# Reshaping a minibinder for a winged helix-turn-helix protein

The target, a winged helix-turn-helix domain-containing protein from Microbacteriaceae: MHDAISGTSRLITLRFLLENPGSTRTQLVEGSGLTPSTARIVLRELEELGYVEADVTGDRNGRPVHYAARRDVLTDDLTAFVAWMLR

The starting design, an 88-residue minibinder: SELRAIIEALEAVLEVAKNSGPTLDEAFAVLDEAHEKKRGEMSEEDYQLAKDLSRYAVDLIYGRAKSNAEIVAMLEKHIKELKVVLNQ

This is the structural model for those sequences.
């Protein structure tokens, strides 16, 4: 089990959500081949950075969260985004 | 490094854009050729990441810019910023 998040995993997640806005973590896992653990960590990182938005009105207790990539934020922060992906 | 490869590929697109108005697909072809020249200099995984990020960066720029002049300006801005990151 790798515990480090690679740039490839981050890019896979963003690409999936750009193509499939409103997807749940389960749909991401099923569609991308990421492990559930990696998907959870990557989604949290992307949400914290503002690159992905979650349906924050959804009750996280027992309700699926729906995610979408924020193209506007990625474009506004392009240099920082690229640098972060290579960290 | 991946960052150096990305900067060089974006510089290749910038040079083409200054002399013509490439379509997005033409810009992608320029990026791919630039990255191919560096293919043995890093792992296949790192190479693919750098190439994919370059394509995403150009796609984002083309989606925002309303003219070729704006594409050039955005490329110049971000290349300059990425070079600062590279030198830290």
């Amino acid at each position: 089990m790798h515990d480090a998040i690679s740039g490839t995993s981050r890019l896979i997640t963003l690409r999936f959500l750009l193509e499939n806005p409103g997807s749940t973590r389960t749909q991401l896992v099923e569609g991308s081949g990421l492990t559930p653990s990696t998907a959870r960590i990557v989604l949290r990182e992307l949400e914290e950075l503002g690159y992905v938005e979650a349906d924050v009105t959804g009750d996280r207790n027992g309700r699926p969260v729906h995610y979408a990539a924020r193209r506007d934020v990625l474009t506004d922060d392009l240099t920082a985004f690229v640098a972060w992906m290579l960290r | 490094s991946e960052l150096r490869a990305i900067i060089e590929a974006l510089e290749a697109v910038l040079e083409v854009a200054k002399n013509s108005g490439p379509t997005l697909d033409e810009a992608f072809a320029v990026l791919d050729e630039a990255h191919e020249k560096k293919r043995g200099e890093m792992s296949e995984e790192d190479y693919q990441l750098a190439k994919d990020l370059s394509r995403y960066a150009v796609d984002l720029i083309y989606g925002r810019a309303k003219s070729n002049a704006e594409i050039v300006a955005m490329l110049e801005k971000h290349i300059k910023e990425l070079k600062v990151v590279l030198n830290q």

The site is a mostly helical surface formed by target residues 6 to 18 and 71 to 86. It combines hydrophobic side chains, including Leu11, Leu74, Leu78, Val82 and Leu86, with polar ones such as Arg71, Thr75, Asp76 and Thr79. The binder meets it with helices 1, 3 and 4.

Every structure here, and every verdict on whether binding rises, falls or holds, comes from computation rather than measurement. Each design makes one change to the running best and is compared with it.

## Design 1: position 53

What happens with tyrosine in place of Leu53, in the binder's helix 3?

Result: Predicted binding is greatly reduced. Leucine rests against the target's Leu11, Met85 and Leu86, whereas the variant cannot be placed on the target with confidence. A large ring with a polar tip may not fit this hydrophobic spot, though that is only an inference. Leu53 stays.

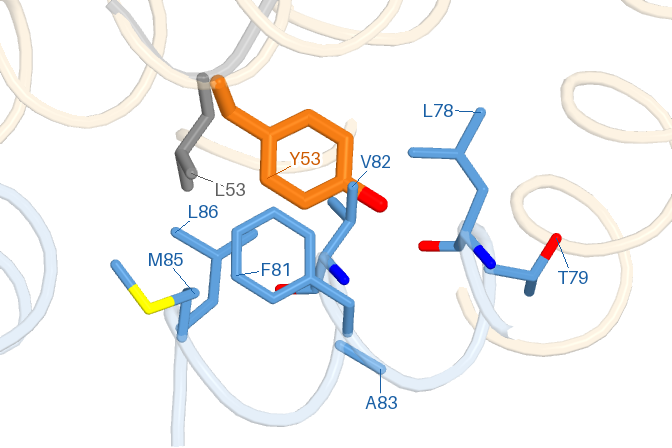
Tyrosine in place of Leu53, laid onto the earlier design's pose near target Phe81, Val82, Met85 and Leu86, with the old side chain gray, the new one orange and target residues blue. Each close-up shows one of several predicted models, with close polar atoms joined by dashes; a bond that most other predictions lack is treated as absent in the text.

## Design 2: position 6

How does the binder fare with tyrosine in place of Ile6, in helix 1?

Result: The change is predicted to be beneficial. Isoleucine only grazes the target's Val82 and Leu86, while tyrosine lies against both, so the longer side chain probably fills spare room. The binder's Leu53 and His78 also reach target Val82, although its Glu2 leaves target Leu86. This becomes the running best.

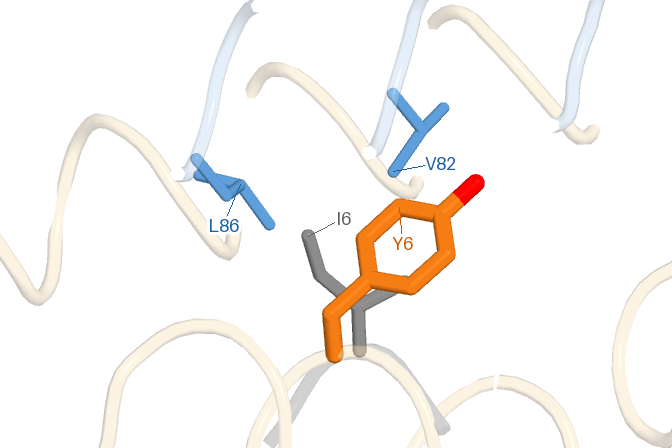
Tyrosine in place of Ile6, with target Val82 and Leu86.

## Design 3: position 78

What about phenylalanine in place of His78, in helix 4?

Result: The design comes out far behind in the prediction. Both rings touch the target's Leu78, Thr79 and Val82, but only histidine hydrogen-bonds to Thr79. Over in helix 3, the binder's Tyr56, Leu60 and Ile61 lose contact with target Arg15, Leu74 and Leu78, respectively. The larger ring may be disturbing the fit of that helix. His78 is kept.

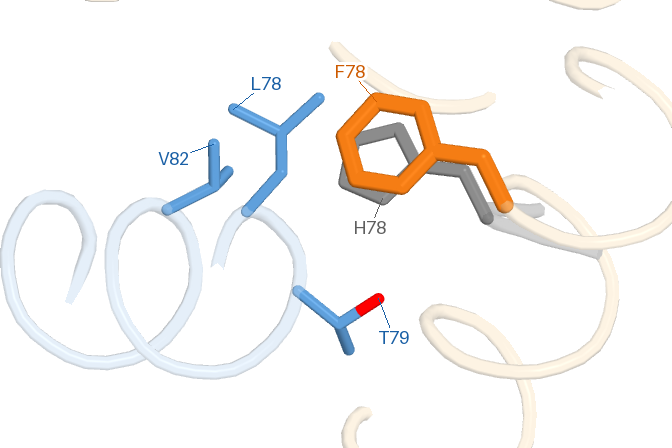
Phenylalanine in place of His78, with target Leu78, Thr79 and Val82.

## Design 4: position 60

What does valine in place of Leu60 do in helix 3?

Result: Computed binding goes down sharply. Leucine reaches the target's Arg71 and Leu74, but valine touches Thr75 instead. The salt bridge from binder Asp59 to target Arg71 also disappears. Valine is hydrophobic too, but is probably too short for this space. Leu60 remains.

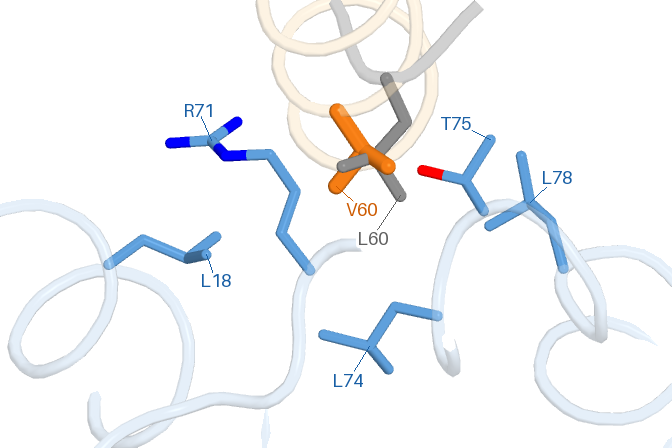
Valine in place of Leu60, with target Arg71, Leu74 and Thr75.

## Design 5: position 49

And valine in place of Leu49, earlier in the same helix?

Result: The binder is much less likely to bind, by the model. Leucine spans the target's Gly7 and Leu86. Valine keeps Gly7 and picks up Thr8 but misses Leu86, and binder Tyr56 loses target Arg15. Leucine's reach across the two parts of the site seems to matter, and it is retained.

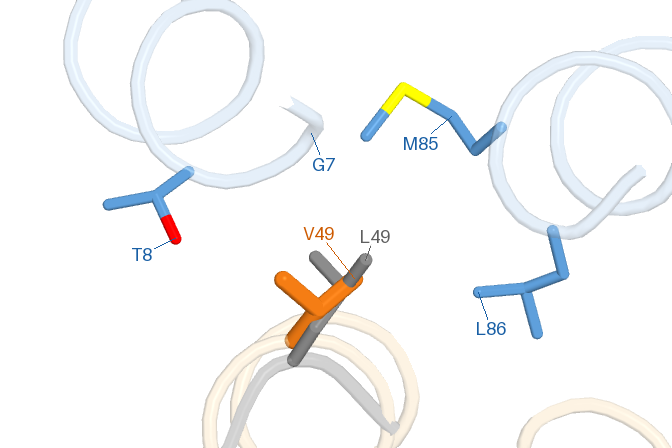
Valine in place of Leu49, with target Gly7, Thr8 and Leu86.

## Design 6: position 64

What follows from lysine in place of Arg64, in helix 3?

Result: The change is predicted to be deleterious. Lysine preserves the contact with target Thr75 and the salt bridge to target Asp76, but lacks arginine's hydrogen bond to the backbone of target Asp72. Arginine's broad guanidinium group can serve several partners at once, which may be its advantage. Arg64 stays.

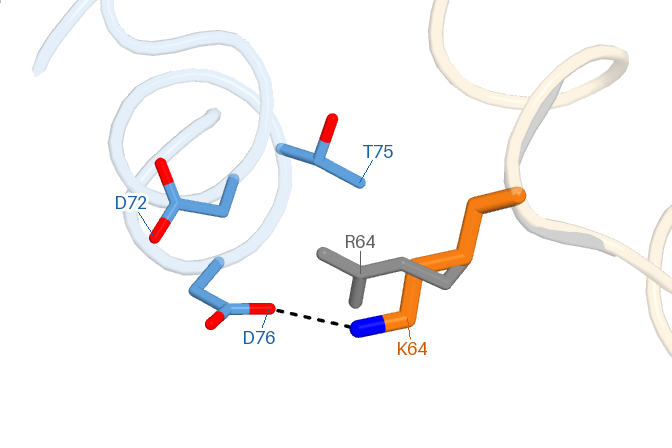
Lysine in place of Arg64, with target Asp72, Thr75 and Asp76.

## Design 7: position 6

What is the effect of phenylalanine in place of Tyr6?

Result: Predicted binding is improved. The ring still lies against the target's Val82 and Leu86. Binder Glu2 regains target Leu86, while binder His78 no longer presses against target Thr79 and Val82. The ring's hydrophobic partners offer a hydroxyl little, which may explain the gain. Phe6 enters the running best.

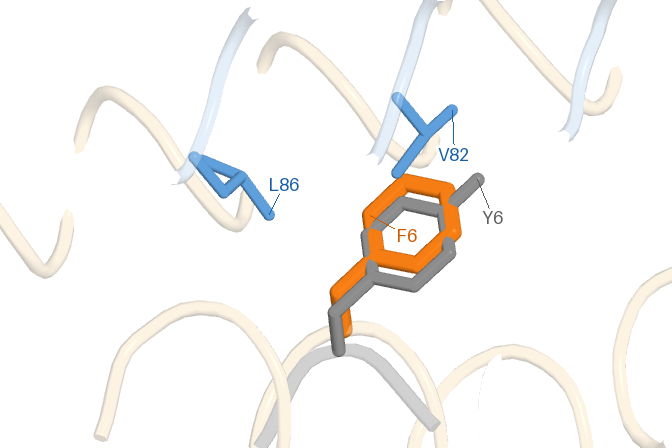
Phenylalanine in place of Tyr6, with target Val82 and Leu86.

## Design 8: position 78

With Phe6 present, how does phenylalanine in place of His78 fare?

Result: Predicted binding is again greatly reduced. The new ring touches target Leu78, Thr79 and Val82 but gives up the hydrogen bond to Thr79. Helix 3 also suffers: binder Tyr56 loses target Leu74, and binder Asp59 loses its salt bridge to target Arg71. Extra local contact may come at a cost elsewhere. His78 remains.

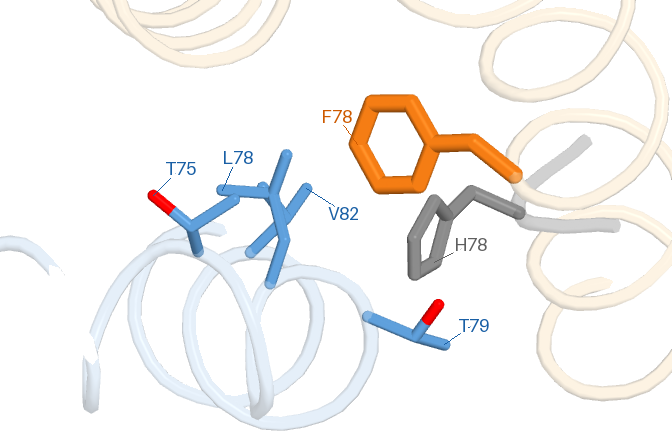
Phenylalanine in place of His78, with target Thr75, Leu78, Thr79 and Val82.

## Design 9: position 63

What happens with valine in place of Gly63, in helix 3?

Result: The design comes out behind in the prediction. Neither residue does more than brush the target's Arg71, yet with valine, binder Asp59 and Leu60 both lose their hold on that arginine. A branched side chain may crowd the area or strain the backbone. Gly63 is kept.

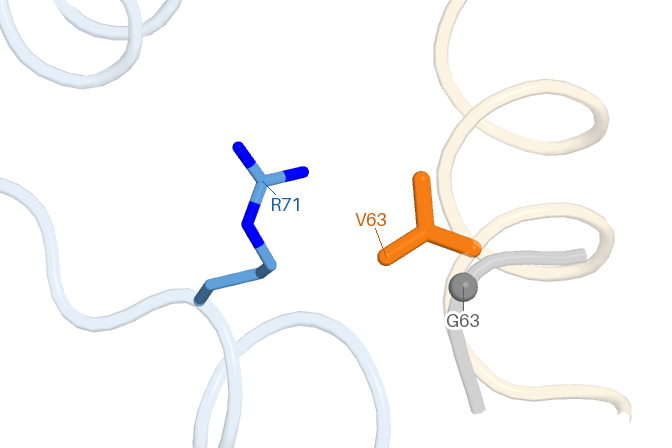
Valine in place of Gly63, with target Arg71.

## Design 10: position 60

How does the interface respond to glutamate in place of Leu60?

Result: Computed binding goes down steeply. Glutamate forms a salt bridge with target Arg71 and a hydrogen bond with Thr75, but abandons leucine's contact with Leu74. Despite some new contacts elsewhere, binder Leu53 and Tyr56 both lose target Leu11, and Tyr56 loses Leu14. The polar bonds apparently cannot repay the lost hydrophobic packing. Leu60 stays.

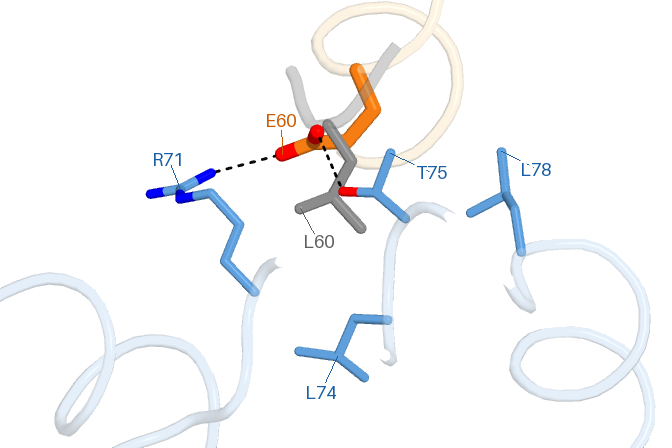
Glutamate in place of Leu60, with target Arg71, Leu74 and Thr75.

## Design 11: position 45

What does a charge reversal do, with lysine in place of Glu45 in helix 3?

Result: The change is predicted to be neutral. Either side chain only skims the target's Ser6 and Thr8, so charge probably matters little at this edge. Binder Leu60 loses contact with target Arg71, without evident cost. The running best keeps Glu45.

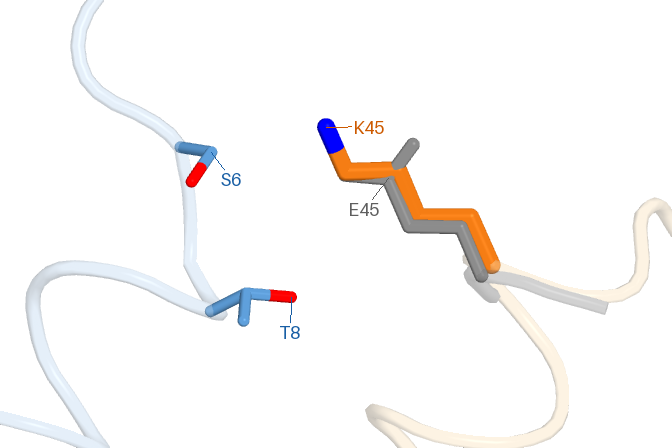
Lysine in place of Glu45, with target Ser6 and Thr8.

## Design 12: position 56

What about phenylalanine in place of Tyr56, in the middle of helix 3?

Result: The binder is more likely to bind, by the model. Both rings nestle among the target's Leu11, Leu14, Arg15, Leu18, Leu74 and Phe81, so the contacts do not explain the gain. Plausibly, this largely hydrophobic pocket prefers a ring with no hydroxyl to bury. Phe56 is carried forward.

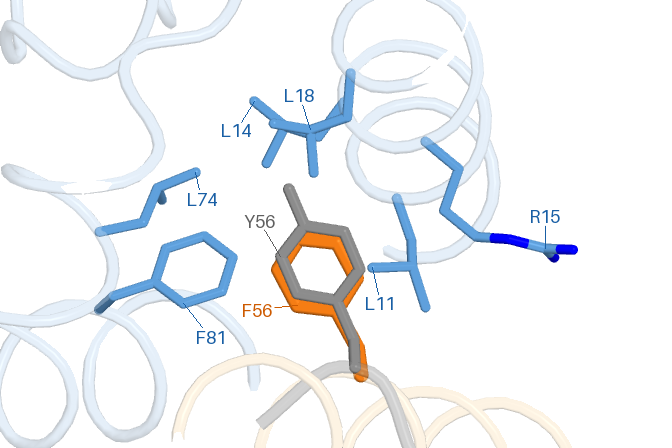
Phenylalanine in place of Tyr56, with target Leu11, Leu14, Arg15, Leu18, Leu74 and Phe81.

## Design 13: position 81

What comes of aspartate in place of Glu81, in helix 4?

Result: Predicted binding is essentially unchanged. The shorter acid still touches the target's Thr79 but no longer hydrogen-bonds to it. That bond seems to contribute little, perhaps because water can take its place. Glu81 stays in the running best.

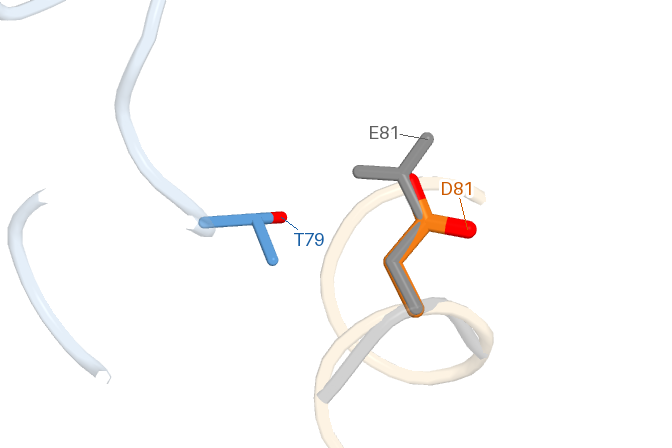
Aspartate in place of Glu81, with target Thr79.

## Design 14: position 78

How does leucine in place of His78 compare?

Result: The design comes out about level in the prediction. Leucine touches the target's Leu78 and Thr79 without histidine's hydrogen bond. Losing that bond is therefore unlikely to be the whole reason phenylalanine fared poorly, and ring bulk is a better suspect. His78 is retained.

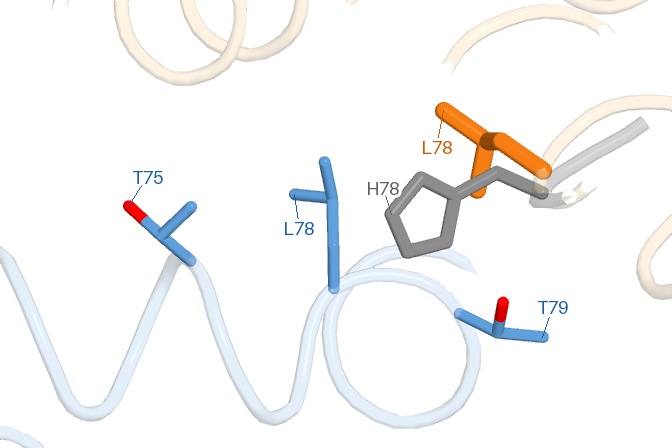
Leucine in place of His78, with target Thr75, Leu78 and Thr79.

## Design 15: position 52

What happens with proline in place of Asp52, within helix 3?

Result: Computed binding holds about steady. Aspartate hardly reaches the target's Leu11, whereas proline sits against it, and binder Leu53 loses target Val82. Proline often disrupts helices, so a small gain and a small cost may be cancelling. Asp52 stays.

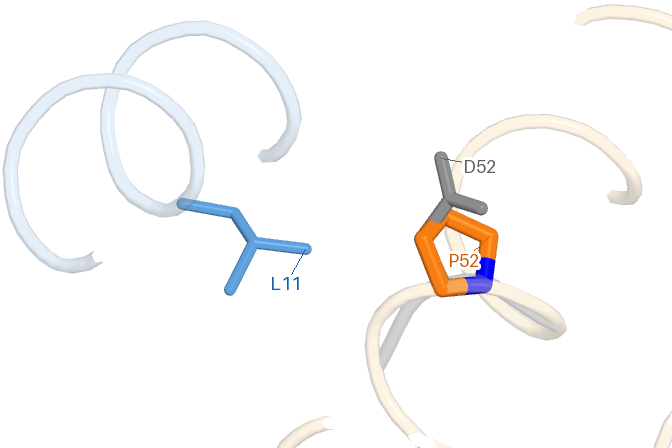
Proline in place of Asp52, with target Leu11.

## Design 16: position 78

What is the effect of serine in place of His78?

Result: The change is predicted to be neutral. Serine scarcely reaches the target's Leu78 and Thr79, giving up both histidine's packing and its hydrogen bond. Neither appears essential in this running best, which fits the idea that phenylalanine's problem is excess bulk. His78 is kept.

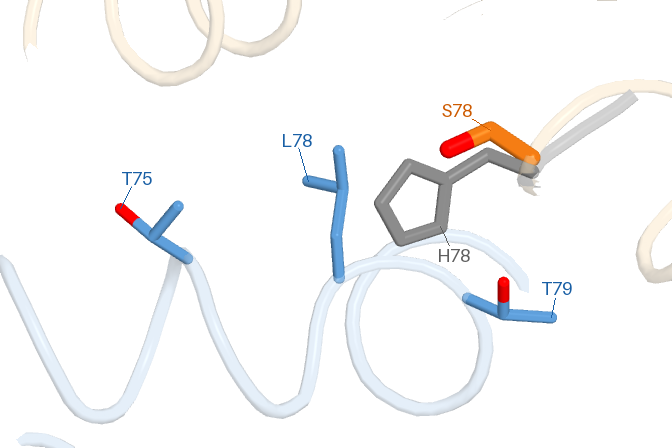
Serine in place of His78, with target Thr75, Leu78 and Thr79.

## Design 17: position 52

And serine in place of Asp52?

Result: Predicted binding is much the same. Serine, like aspartate, makes only glancing contact with the target's Leu11. Taken with the proline result, this suggests that the position needs no negative charge. The running best retains Asp52.

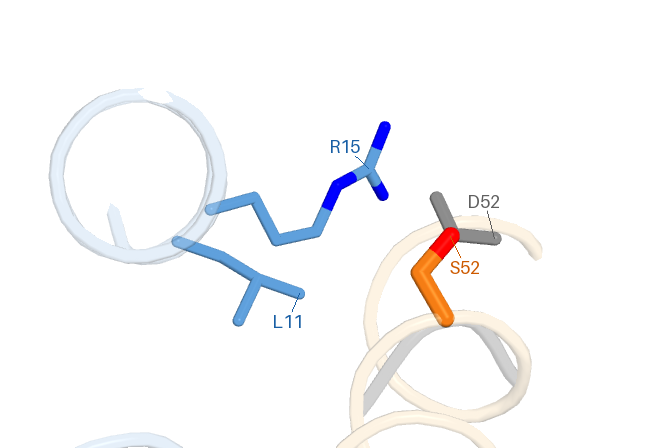
Serine in place of Asp52, with target Leu11 and Arg15.

## Design 18: position 60

How does the binder fare with phenylalanine in place of Leu60?

Result: The change is predicted to be strongly deleterious. The ring keeps the target's Arg71 and Leu74 and adds Leu18 and Thr75. However, binder Phe56 loses target Leu74, and binder Val85 loses target Ala83. The ring may crowd its neighbour, and with valine and glutamate also far behind, the space seems to suit leucine's size and nonpolar character. Leu60 remains.

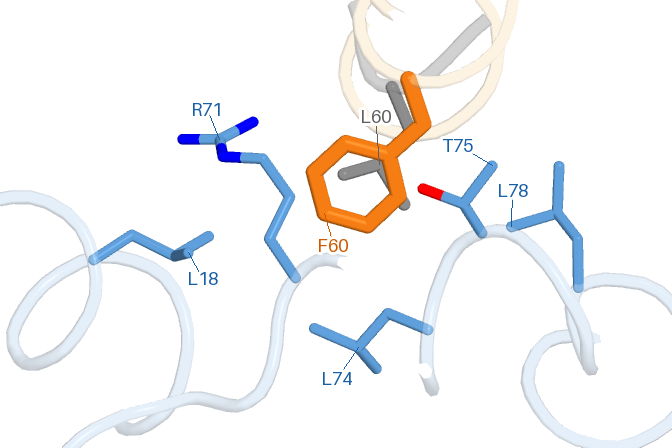
Phenylalanine in place of Leu60, with target Leu18, Arg71, Leu74 and Thr75.

## Design 19: position 53

What does valine in place of Leu53 do?

Result: The design falls far behind in the prediction. In the running best, leucine sits among the target's Leu11, Phe81, Val82, Met85 and Leu86. With valine, the model finds no reliable arrangement of the complex, so there are no new contacts to compare. Since the larger tyrosine did the same, a close fit to leucine's shape is the likely requirement. Leu53 stays.

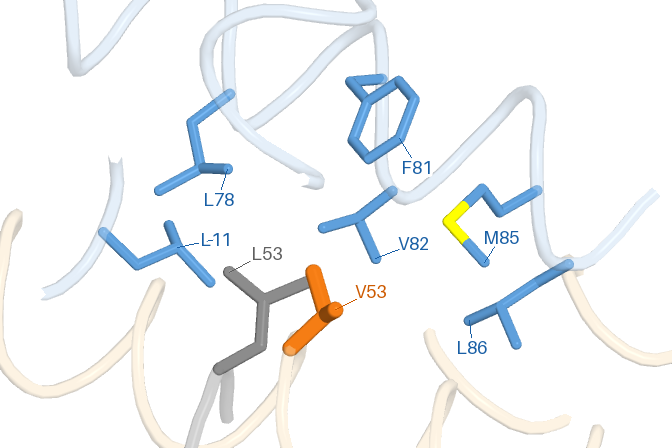
Valine in place of Leu53, laid onto the earlier design's pose near target Leu11, Phe81, Val82, Met85 and Leu86.

## The overall best

Design 12 is the overall best, with this sequence: SELRAFIEALEAVLEVAKNSGPTLDEAFAVLDEAHEKKRGEMSEEDYQLAKDLSRFAVDLIYGRAKSNAEIVAMLEKHIKELKVVLNQ

It differs from the start by phenylalanine in place of Ile6, reached by way of tyrosine, and phenylalanine in place of Tyr56. Its predicted binding is greatly improved over the start, and its interface is modelled with confidence.

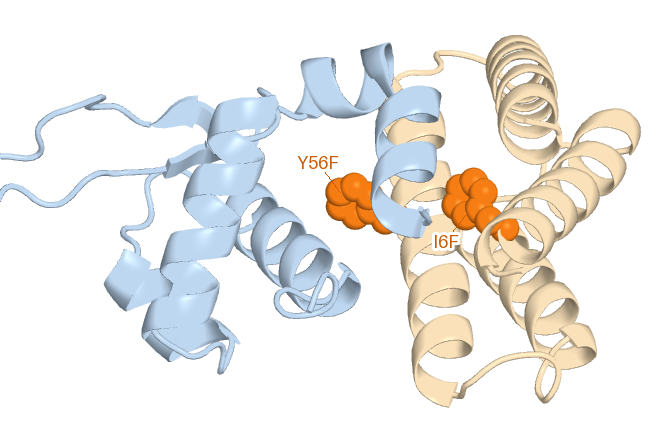
The whole final complex, with the target pale blue, the binder pale orange and the side chains that differ from the start as orange spheres.

## What this target wants from a binder

The predictions favor a closely fitted hydrophobic strip along the binder's helix 3. Leu49 spans target Gly7 and Leu86, Leu53 sits between target Leu11 and the helix bearing Phe81 to Leu86, and Leu60 meets target Arg71 and Leu74. Every replacement tried at these leucines carries a large predicted cost.

They also favor phenylalanine over tyrosine at binder position 56, in the pocket around target Leu11, Leu14, Leu18, Leu74 and Phe81, and at binder position 6, against target Val82 and Leu86. At the polar end of the site, arginine is preferred to lysine at binder position 64, facing target Asp72 and Asp76, and glycine to valine at position 63.

Binder positions 45, 52 and 81 tolerate the changes tried, and position 78 accepts histidine, leucine or serine. The model argues against phenylalanine at 78, against shortening the key leucines, against enlarging Leu53 or Leu60, and against trading Leu60's hydrophobic contact for a salt bridge. On this target, a new contact appears to be worth little if it unsettles the packing of helix 3.